The target is the bacterial nucleoid-associated protein CMO66_06940.

Target sequence: MASLNKLMKQAMRAQQQAEEVQAQLSERTVESTSGGGAVKVVAKCDGAIQSIKIDPEALNPDDAEMLEDMLLTAVNTAISQGQSIQREEMGKITSGLGLPGMGM

Starting minibinder sequence: SARRLMRRIRSTLRDAIRTGDVERFQRLQRELMAEVERRVEALENGEEVEDGDEDENFTEEELASLLIFLVASQLRFIRAYPRFVRAHQ

Predicted structure:
């Protein structure tokens, strides 16, 4: 009886903490580059792309596929890094409940 | 039975996440968490929750399992729809 009520209170705190952490993650950014720095992408840890910068010397109209590949690489990397940070921070909340894999 | 009801609850919440029905998920999550809270309080006070159906009495173990599921579902929802959660901050 006391352990169930304790678990209920811990669960309510975990839900509140998760919302607060996710709000903070939407302000946190990651940066990735591709093409030796020709493409730079900044993403928020909530998955939104904040900026894309392309070195003008990478603008070659005869090889759009290379630029497209560099963009895909930088965007996917930035999103993956943000997702890893989100997973790590959310994992701290579930470890406080002693229940592995929760929310995964 | 309580087992059948729990399966239906789990399926419904998973479906709301899968289909992107975020408003439905949030309503159900809030209602279910409040219901669990009421039942936990009743068990602590030695009271029975009147719900009109005798098959809806949950054991301590079932309530703990449901509570764990509700938290896991909320975390999954936050990860799946982060910009929706941000819009309500």
């Amino acid at each position: 009886m006391a352990s169930l009520n304790k678990l209920m209170k811990q669960a309510m705190r975990a839900q509140q903490q998760a919302e607060e952490v996710q709000a903070q993650l939407s302000e946190r950014t990651v940066e990735s580059t591709s093409g030796g720095g020709a493409v730079k992408v900044v993403a928020k840890c909530d998955g939104a792309i904040q900026s894309i910068k392309i070195d003008p010397e990478a603008l070659n109209p005869d090889d759009a596929e290379m630029l497209e590949d560099m963009l895909l690489t930088a965007v996917n990397t930035a999103i993956s890094q943000g997702q890893s940070i989100q997973r790590e921070e959310m994992g701290k909340i579930t470890s406080g409940l002693g229940l592995p894999g929760m929310g995964m | 039975s309580a087992r059948r009801l729990m399966r239906r609850i789990r399926s419904t919440l998973r479906d709301a996440i899968r289909t992107g029905d975020v408003e439905r998920f949030q309503r159900l999550q809030r209602e279910l968490m409040a219901e669990v809270e009421r039942r936990v309080e009743a068990l602590e006070n030695g009271e029975e929750v009147e719900d009109g159906d005798e098959d809806e009495n949950f054991t301590e173990e079932e309530l703990a399992s449901l509570l764990i599921f509700l938290v896991a579902s909320q975390l999954r929802f936050i990860r799946a729809y982060p910009r929706f959660v941000r819009a309500h901050q």

Every structure and binding outcome described here comes from computational prediction, not from measurement.

What happens with Q29F, in the binder's second helix?

Computed binding stays level with that of the parent sequence, meaning the best design so far, and the edit is not kept. Binder Gln29 only grazes target Gln15, while the phenylalanine ring rests against it. Binder Gln74 and Val85 also gain contacts, but binder Met33 loses target Met8, so gains and losses may cancel.

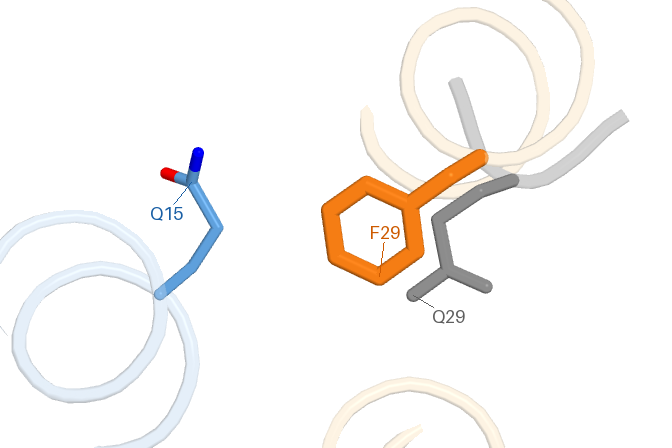
Q29F beside target Gln15, with the old side chain in gray, the new one in orange and the target in blue. These views use one predicted model apiece and draw its polar contacts as dashes; the discussion ignores those that don't recur across predictions.

How do E60D, L67F, V71I and L75P fare together in the third helix?

The variant scores far below the parent sequence and is dropped. In the parent, binder Glu60 lies against target Leu4, Leu67 against target Leu7 and Met8, and Val71 against target Ala11 and Met102. The variant cannot be placed reliably on the target. A proline disrupting the helix is a plausible cause, though the trial does not isolate it.

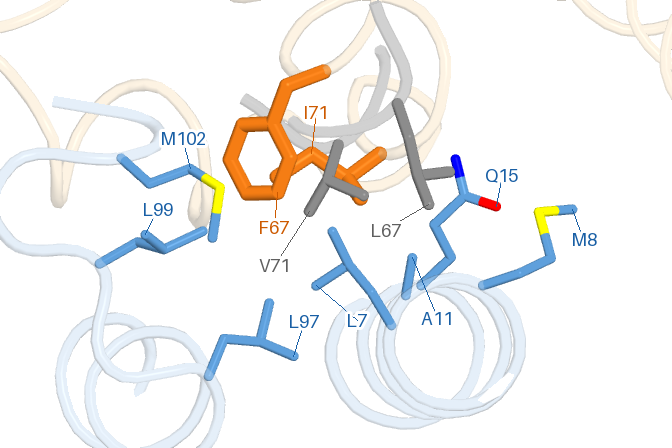
L67F and V71I, overlaid on the parent's pose, near target Leu7, Met8, Ala11 and Met102.

What does I78F do farther along that helix?

Predicted affinity is about the same, so isoleucine stays. Binder Ile78 meets target Ala18 and Gln22, and the larger ring also reaches target Glu19 and Met90. Meanwhile, binder Arg79 loses its hydrogen bond to the backbone of target Gly103, perhaps offsetting the wider contact.

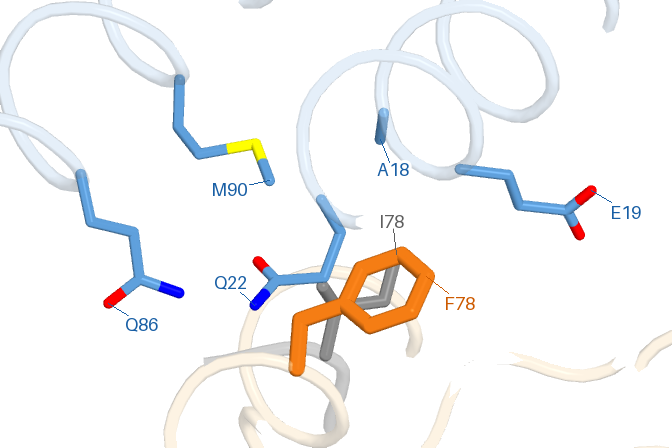
I78F among target Ala18, Glu19, Gln22, Gln86 and Met90.

What comes of pairing V40R with E60L?

Computed binding goes down sharply, and neither edit is kept. Binder Val40 and Glu60 both touch target Leu4, from different helices, and Val40 also touches target Asn5. No dependable pose emerges for the variant. A long, charged arginine may suit valine's small nonpolar site poorly, but E60L could contribute too.

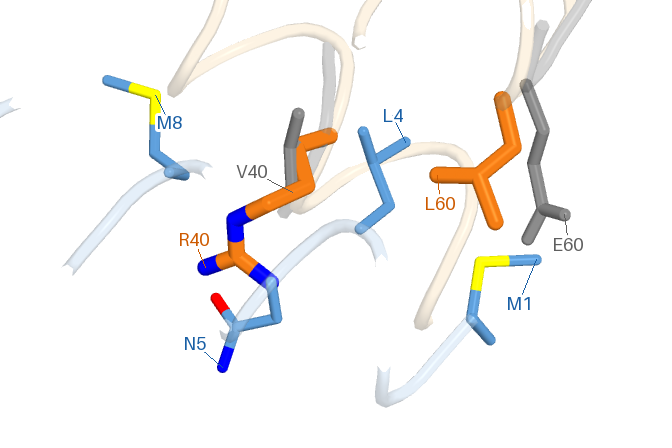
E60L and V40R, overlaid on the parent's pose, near target Met1, Leu4, Asn5 and Met8.

How does the design respond to D51S, in a binder loop?

It scores about level with the parent sequence, which stays in place. Neither aspartate nor serine makes lasting contact with the target. Elsewhere, binder Arg79 no longer sits near the like-charged target Arg87, with no evident benefit.

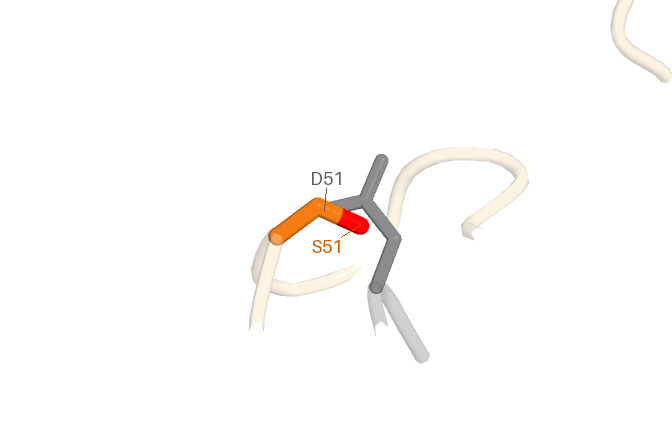
D51S, with no target residue near enough to draw.

What about Q29N, E37V, V40Q and E44Y, all in the second helix?

This variant is expected to be a much weaker binder and is discarded. The parent uses Glu37 against target Met8, Val40 against target Leu4 and Asn5, and Glu44 against target Asn5, while its Gln29 hardly engages. The variant's placement is too uncertain to show new contacts. Val40 again gives way to a larger polar residue, which makes that edit a suspect without clearing the others.

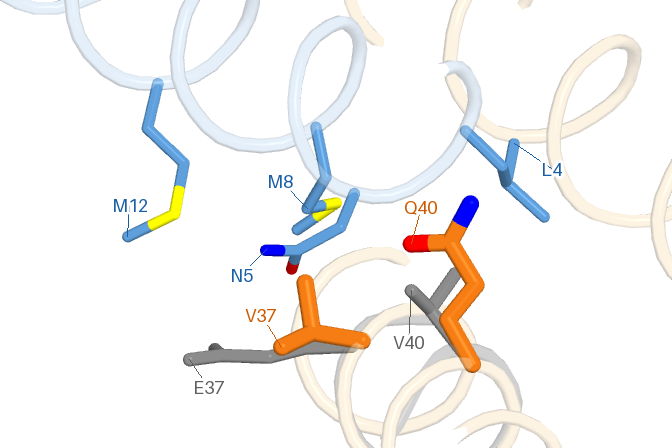
V40Q and E37V, overlaid on the parent's pose, near target Leu4, Asn5, Met8 and Met12.

What is the effect of L70Q in the third helix?

Predicted affinity is lower, so leucine remains. Binder Leu70 has no consistent target contact, whereas glutamine forms a hydrogen bond to target Gln15. That gain does not explain the decline. Leucine may support the binder's own fold in a way that a polar side chain cannot.

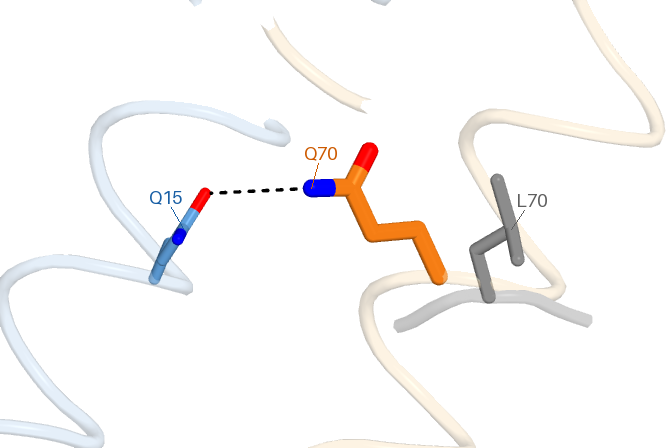
L70Q beside target Gln15.

Where does M33F leave the design?

Computed binding is essentially unchanged, and the edit is set aside. Binder Met33, in the second helix, leans on target Met8; phenylalanine keeps that contact and adds target Ala11 and Gln15. As at position 78, covering more of the target with a ring brings no clear advantage.

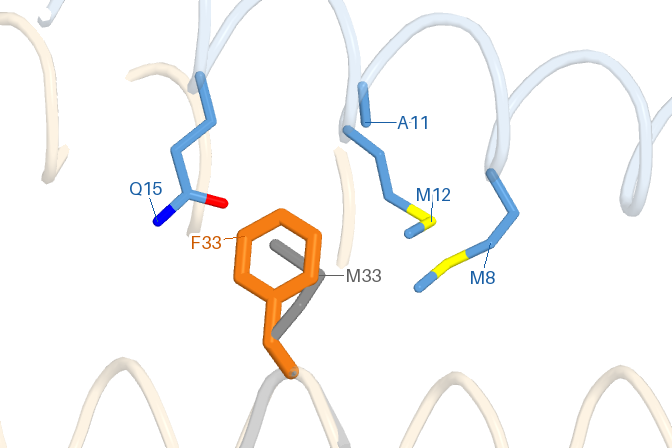
M33F among target Met8, Ala11, Met12 and Gln15.

And V36N, one helical turn along?

It scores far below the parent sequence and is rejected. Binder Val36 only brushes target Met8, yet the asparagine variant has no trustworthy pose. So light a contact hardly accounts for the loss. The likelier inference is that a nonpolar residue here helps hold the binder's helices in shape.

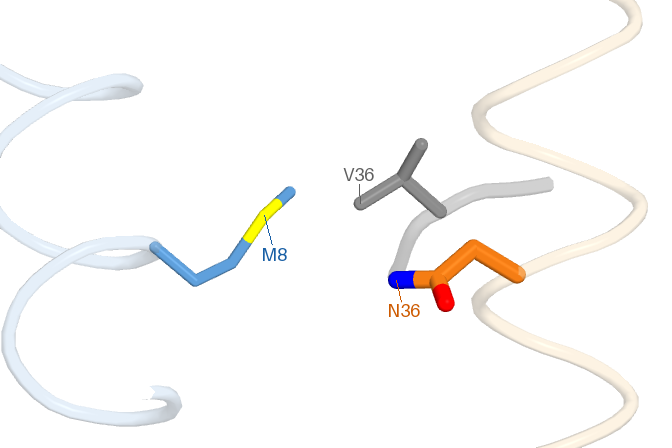
V36N, overlaid on the parent's pose, near target Met8.

What follows from combining E44W and R83F?

Predicted affinity is much lower, and the parent sequence stands. Binder Glu44, in the second helix, contacts target Asn5, and binder Arg83, in the third, contacts target Ala48. With both charged residues turned aromatic, the complex is no longer predicted with confidence. Added bulk or lost polarity at either site could be responsible.

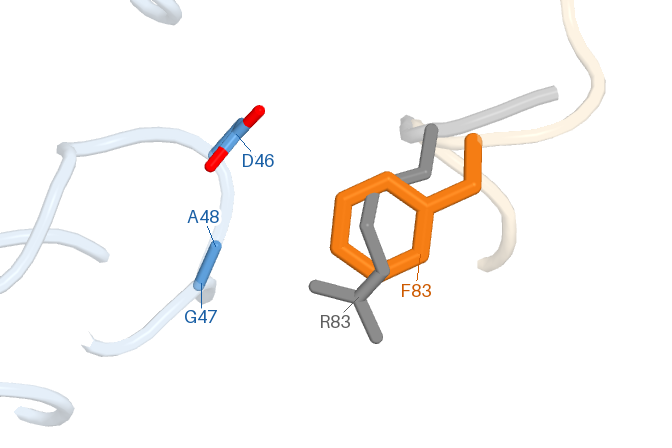
R83F, overlaid on the parent's pose, near target Asp46, Gly47 and Ala48.

How does R83N do on its own?

Computed binding holds steady, and the edit is not adopted. The shorter asparagine gives up arginine's contact with target Ala48 and just skims target Asp46. Binder Arg79 also loses its hydrogen bond to the backbone of target Gly103. Neither lost contact appears essential.

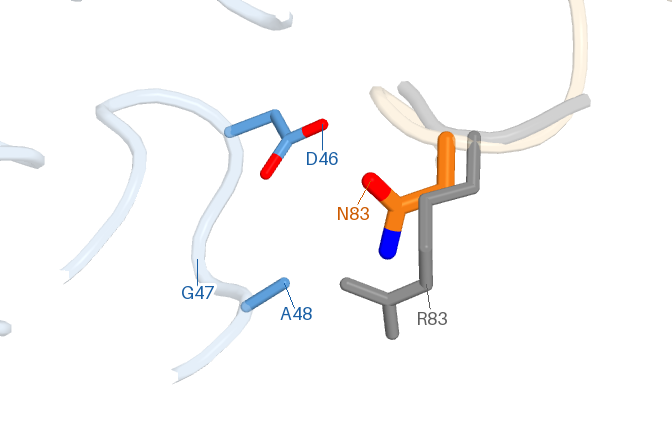
R83N beside target Asp46, Gly47 and Ala48.

What does P82S do at the neighboring position?

Computed binding goes up, and this variant becomes the parent sequence. Binder Pro82 rests against target Asp46, whereas serine forms a hydrogen bond to target Gln86. Farther away, binder Arg30 gains a salt bridge with target Glu19, and binder Met33 and Val71 reach target Ala11 and Ala14, respectively. Serine offers a hydroxyl and restores the backbone NH that proline lacks, so it may both suit this polar patch and let the third helix settle differently.

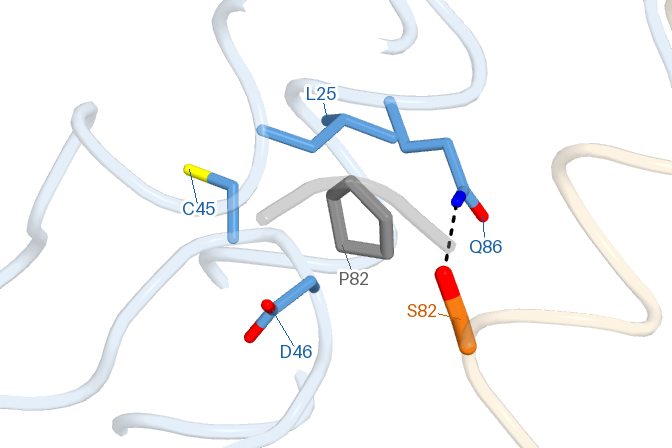
P82S, with the old binder overlaid on the new pose, near target Leu25, Cys45, Asp46 and Gln86.

What happens when I68F, Q74S, R79E and A80G enter the third helix together?

The result is expected to be a stronger binder, and all four edits pass into the parent sequence. Binder Ile68 contacts target Met102, while Phe68 contacts target Leu99, another nonpolar partner. Binder Ser74 only grazes target Gln15 and Ala18, which glutamine meets more fully. Binder position 79 trades target Met90 and Met104 for a light touch on target Gln86, and position 80 has no steady contact before or after.

Elsewhere, binder Gln29 gains hydrogen bonding to target Gln15, and binder Ile78 reaches target Val21. The benefit may come from a shift in overall fit, and no single edit can be credited.

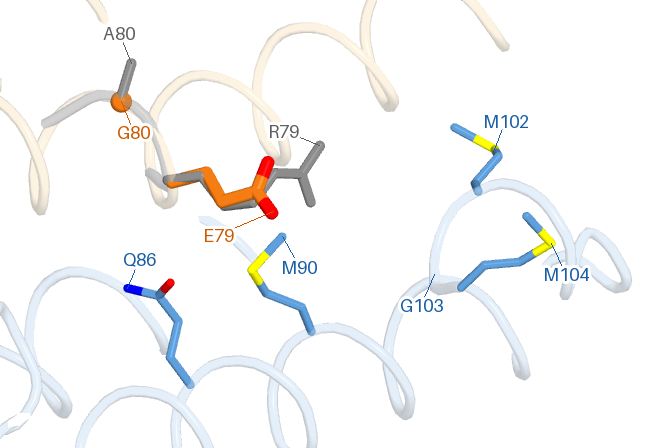
R79E and A80G near target Gln86, Met90, Met102, Gly103 and Met104.

How do E44P and E79S compare?

Together they score far below the parent sequence and are dropped. Binder Pro44 loses glutamate's contact with target Asn5, while Ser79 merely swaps a faint contact with target Gln86 for one with target Met90. Binder Val22 and Ile78 gain contacts, but binder Val85, Arg86 and Gln89 lose theirs with the target loop at Gly47 and Ala48. Proline may distort the second helix, although its effect is not separated from that of E79S.

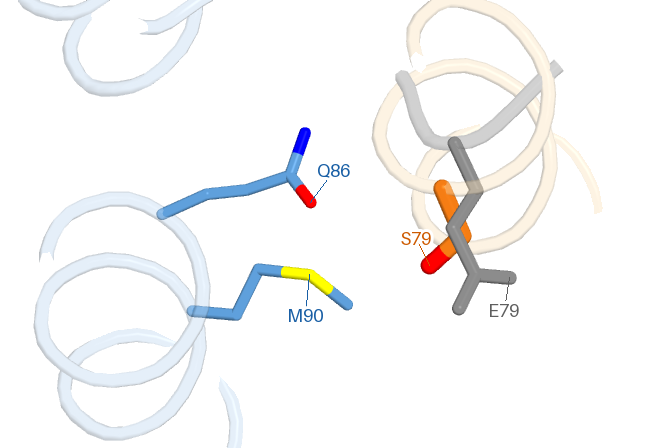
E79S near target Gln86 and Met90.

What do L28E and E37Q do in the second helix?

Predicted affinity is higher, and both edits join the parent sequence. Binder position 28 makes no steady target contact in either form, and Gln37 meets target Met8 and Met12 just as Glu37 does. Binder Gln29 even loses a hydrogen bond to target Gln15, so the contacts do not explain the gain. Possibly a neutral amide sits more comfortably than a charge beside the methionines, but L28E may matter as well.

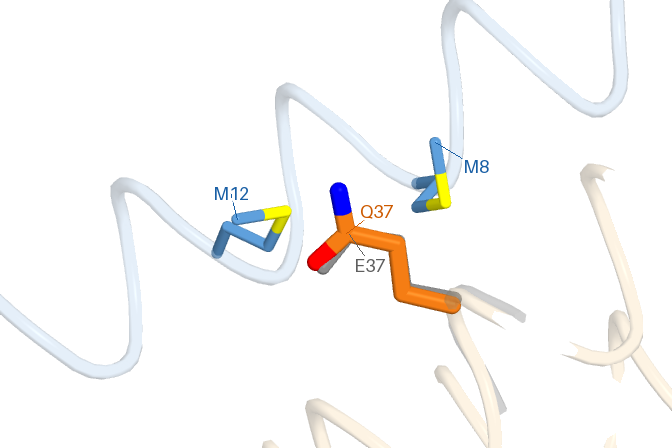
E37Q beside target Met8 and Met12.

What if F68I returns that position to isoleucine?

Computed binding barely moves, so the parent sequence keeps phenylalanine. Binder Phe68 now lies against target Leu99 and Met102, while isoleucine only brushes target Leu7 and Leu99. The ring's closer contact therefore seems dispensable in this setting.

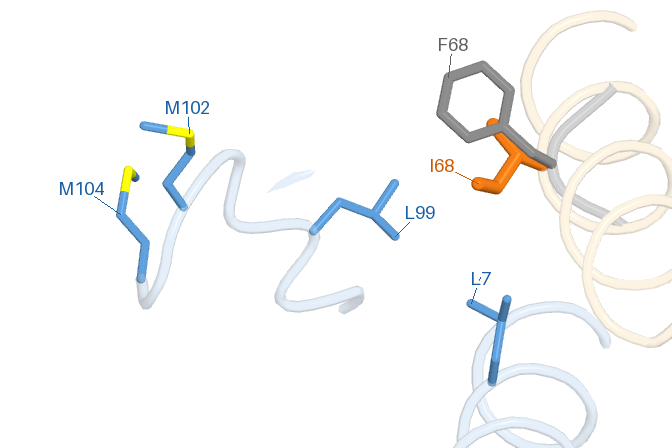
F68I near target Leu7, Leu99, Met102 and Met104.

Which design comes out best overall?

It is the one carrying L28E, E37Q, I68F, Q74S, R79E, A80G and P82S. It scores far above the starting design, and its interface is predicted with confidence.

Final sequence: SARRLMRRIRSTLRDAIRTGDVERFQREQRELMAEVQRRVEALENGEEVEDGDEDENFTEEELASLLFFLVASSLRFIEGYSRFVRAHQ

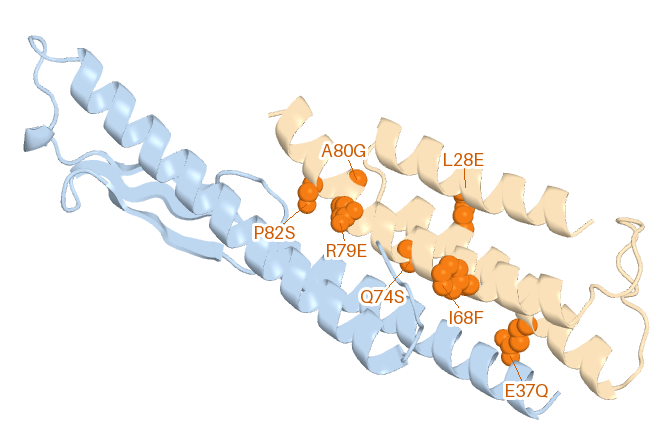
The whole final complex, with the target in pale blue, the binder in pale orange and the side chains that differ from the start as orange spheres.

What does this target want from a binder?

The predictions favor a largely nonpolar face laid along the target's helices. Binder Met33, Val40, Leu63, Leu67 and Val71 cover the target stretch from Leu4 to Gln15. Binder Leu75 and Ile78 meet target Met90, with Ile78 also reaching target Ala18 and Val21. Aliphatic side chains seem sufficient at positions 33, 68 and 78, where phenylalanine does about equally well.

Around that face, the favored design uses polar residues. Binder Arg30 pairs with target Glu19, binder Glu44 hydrogen-bonds to target Asn5, neutral Gln37 sits by target Met8 and Met12, and binder Gln89 bonds to the target backbone at Gly47 and Ile49. The clearest single preference is serine over proline at binder position 82, where it bonds to target Gln86 and the backbone of target Asp46.

The predictions disfavor polar amides in place of binder Val36 and Leu70, even though those residues have little or no contact with the target. With less certainty, because the edits come in groups, they also argue against new helical prolines, large polar residues at position 40, and aromatic replacements for Glu44.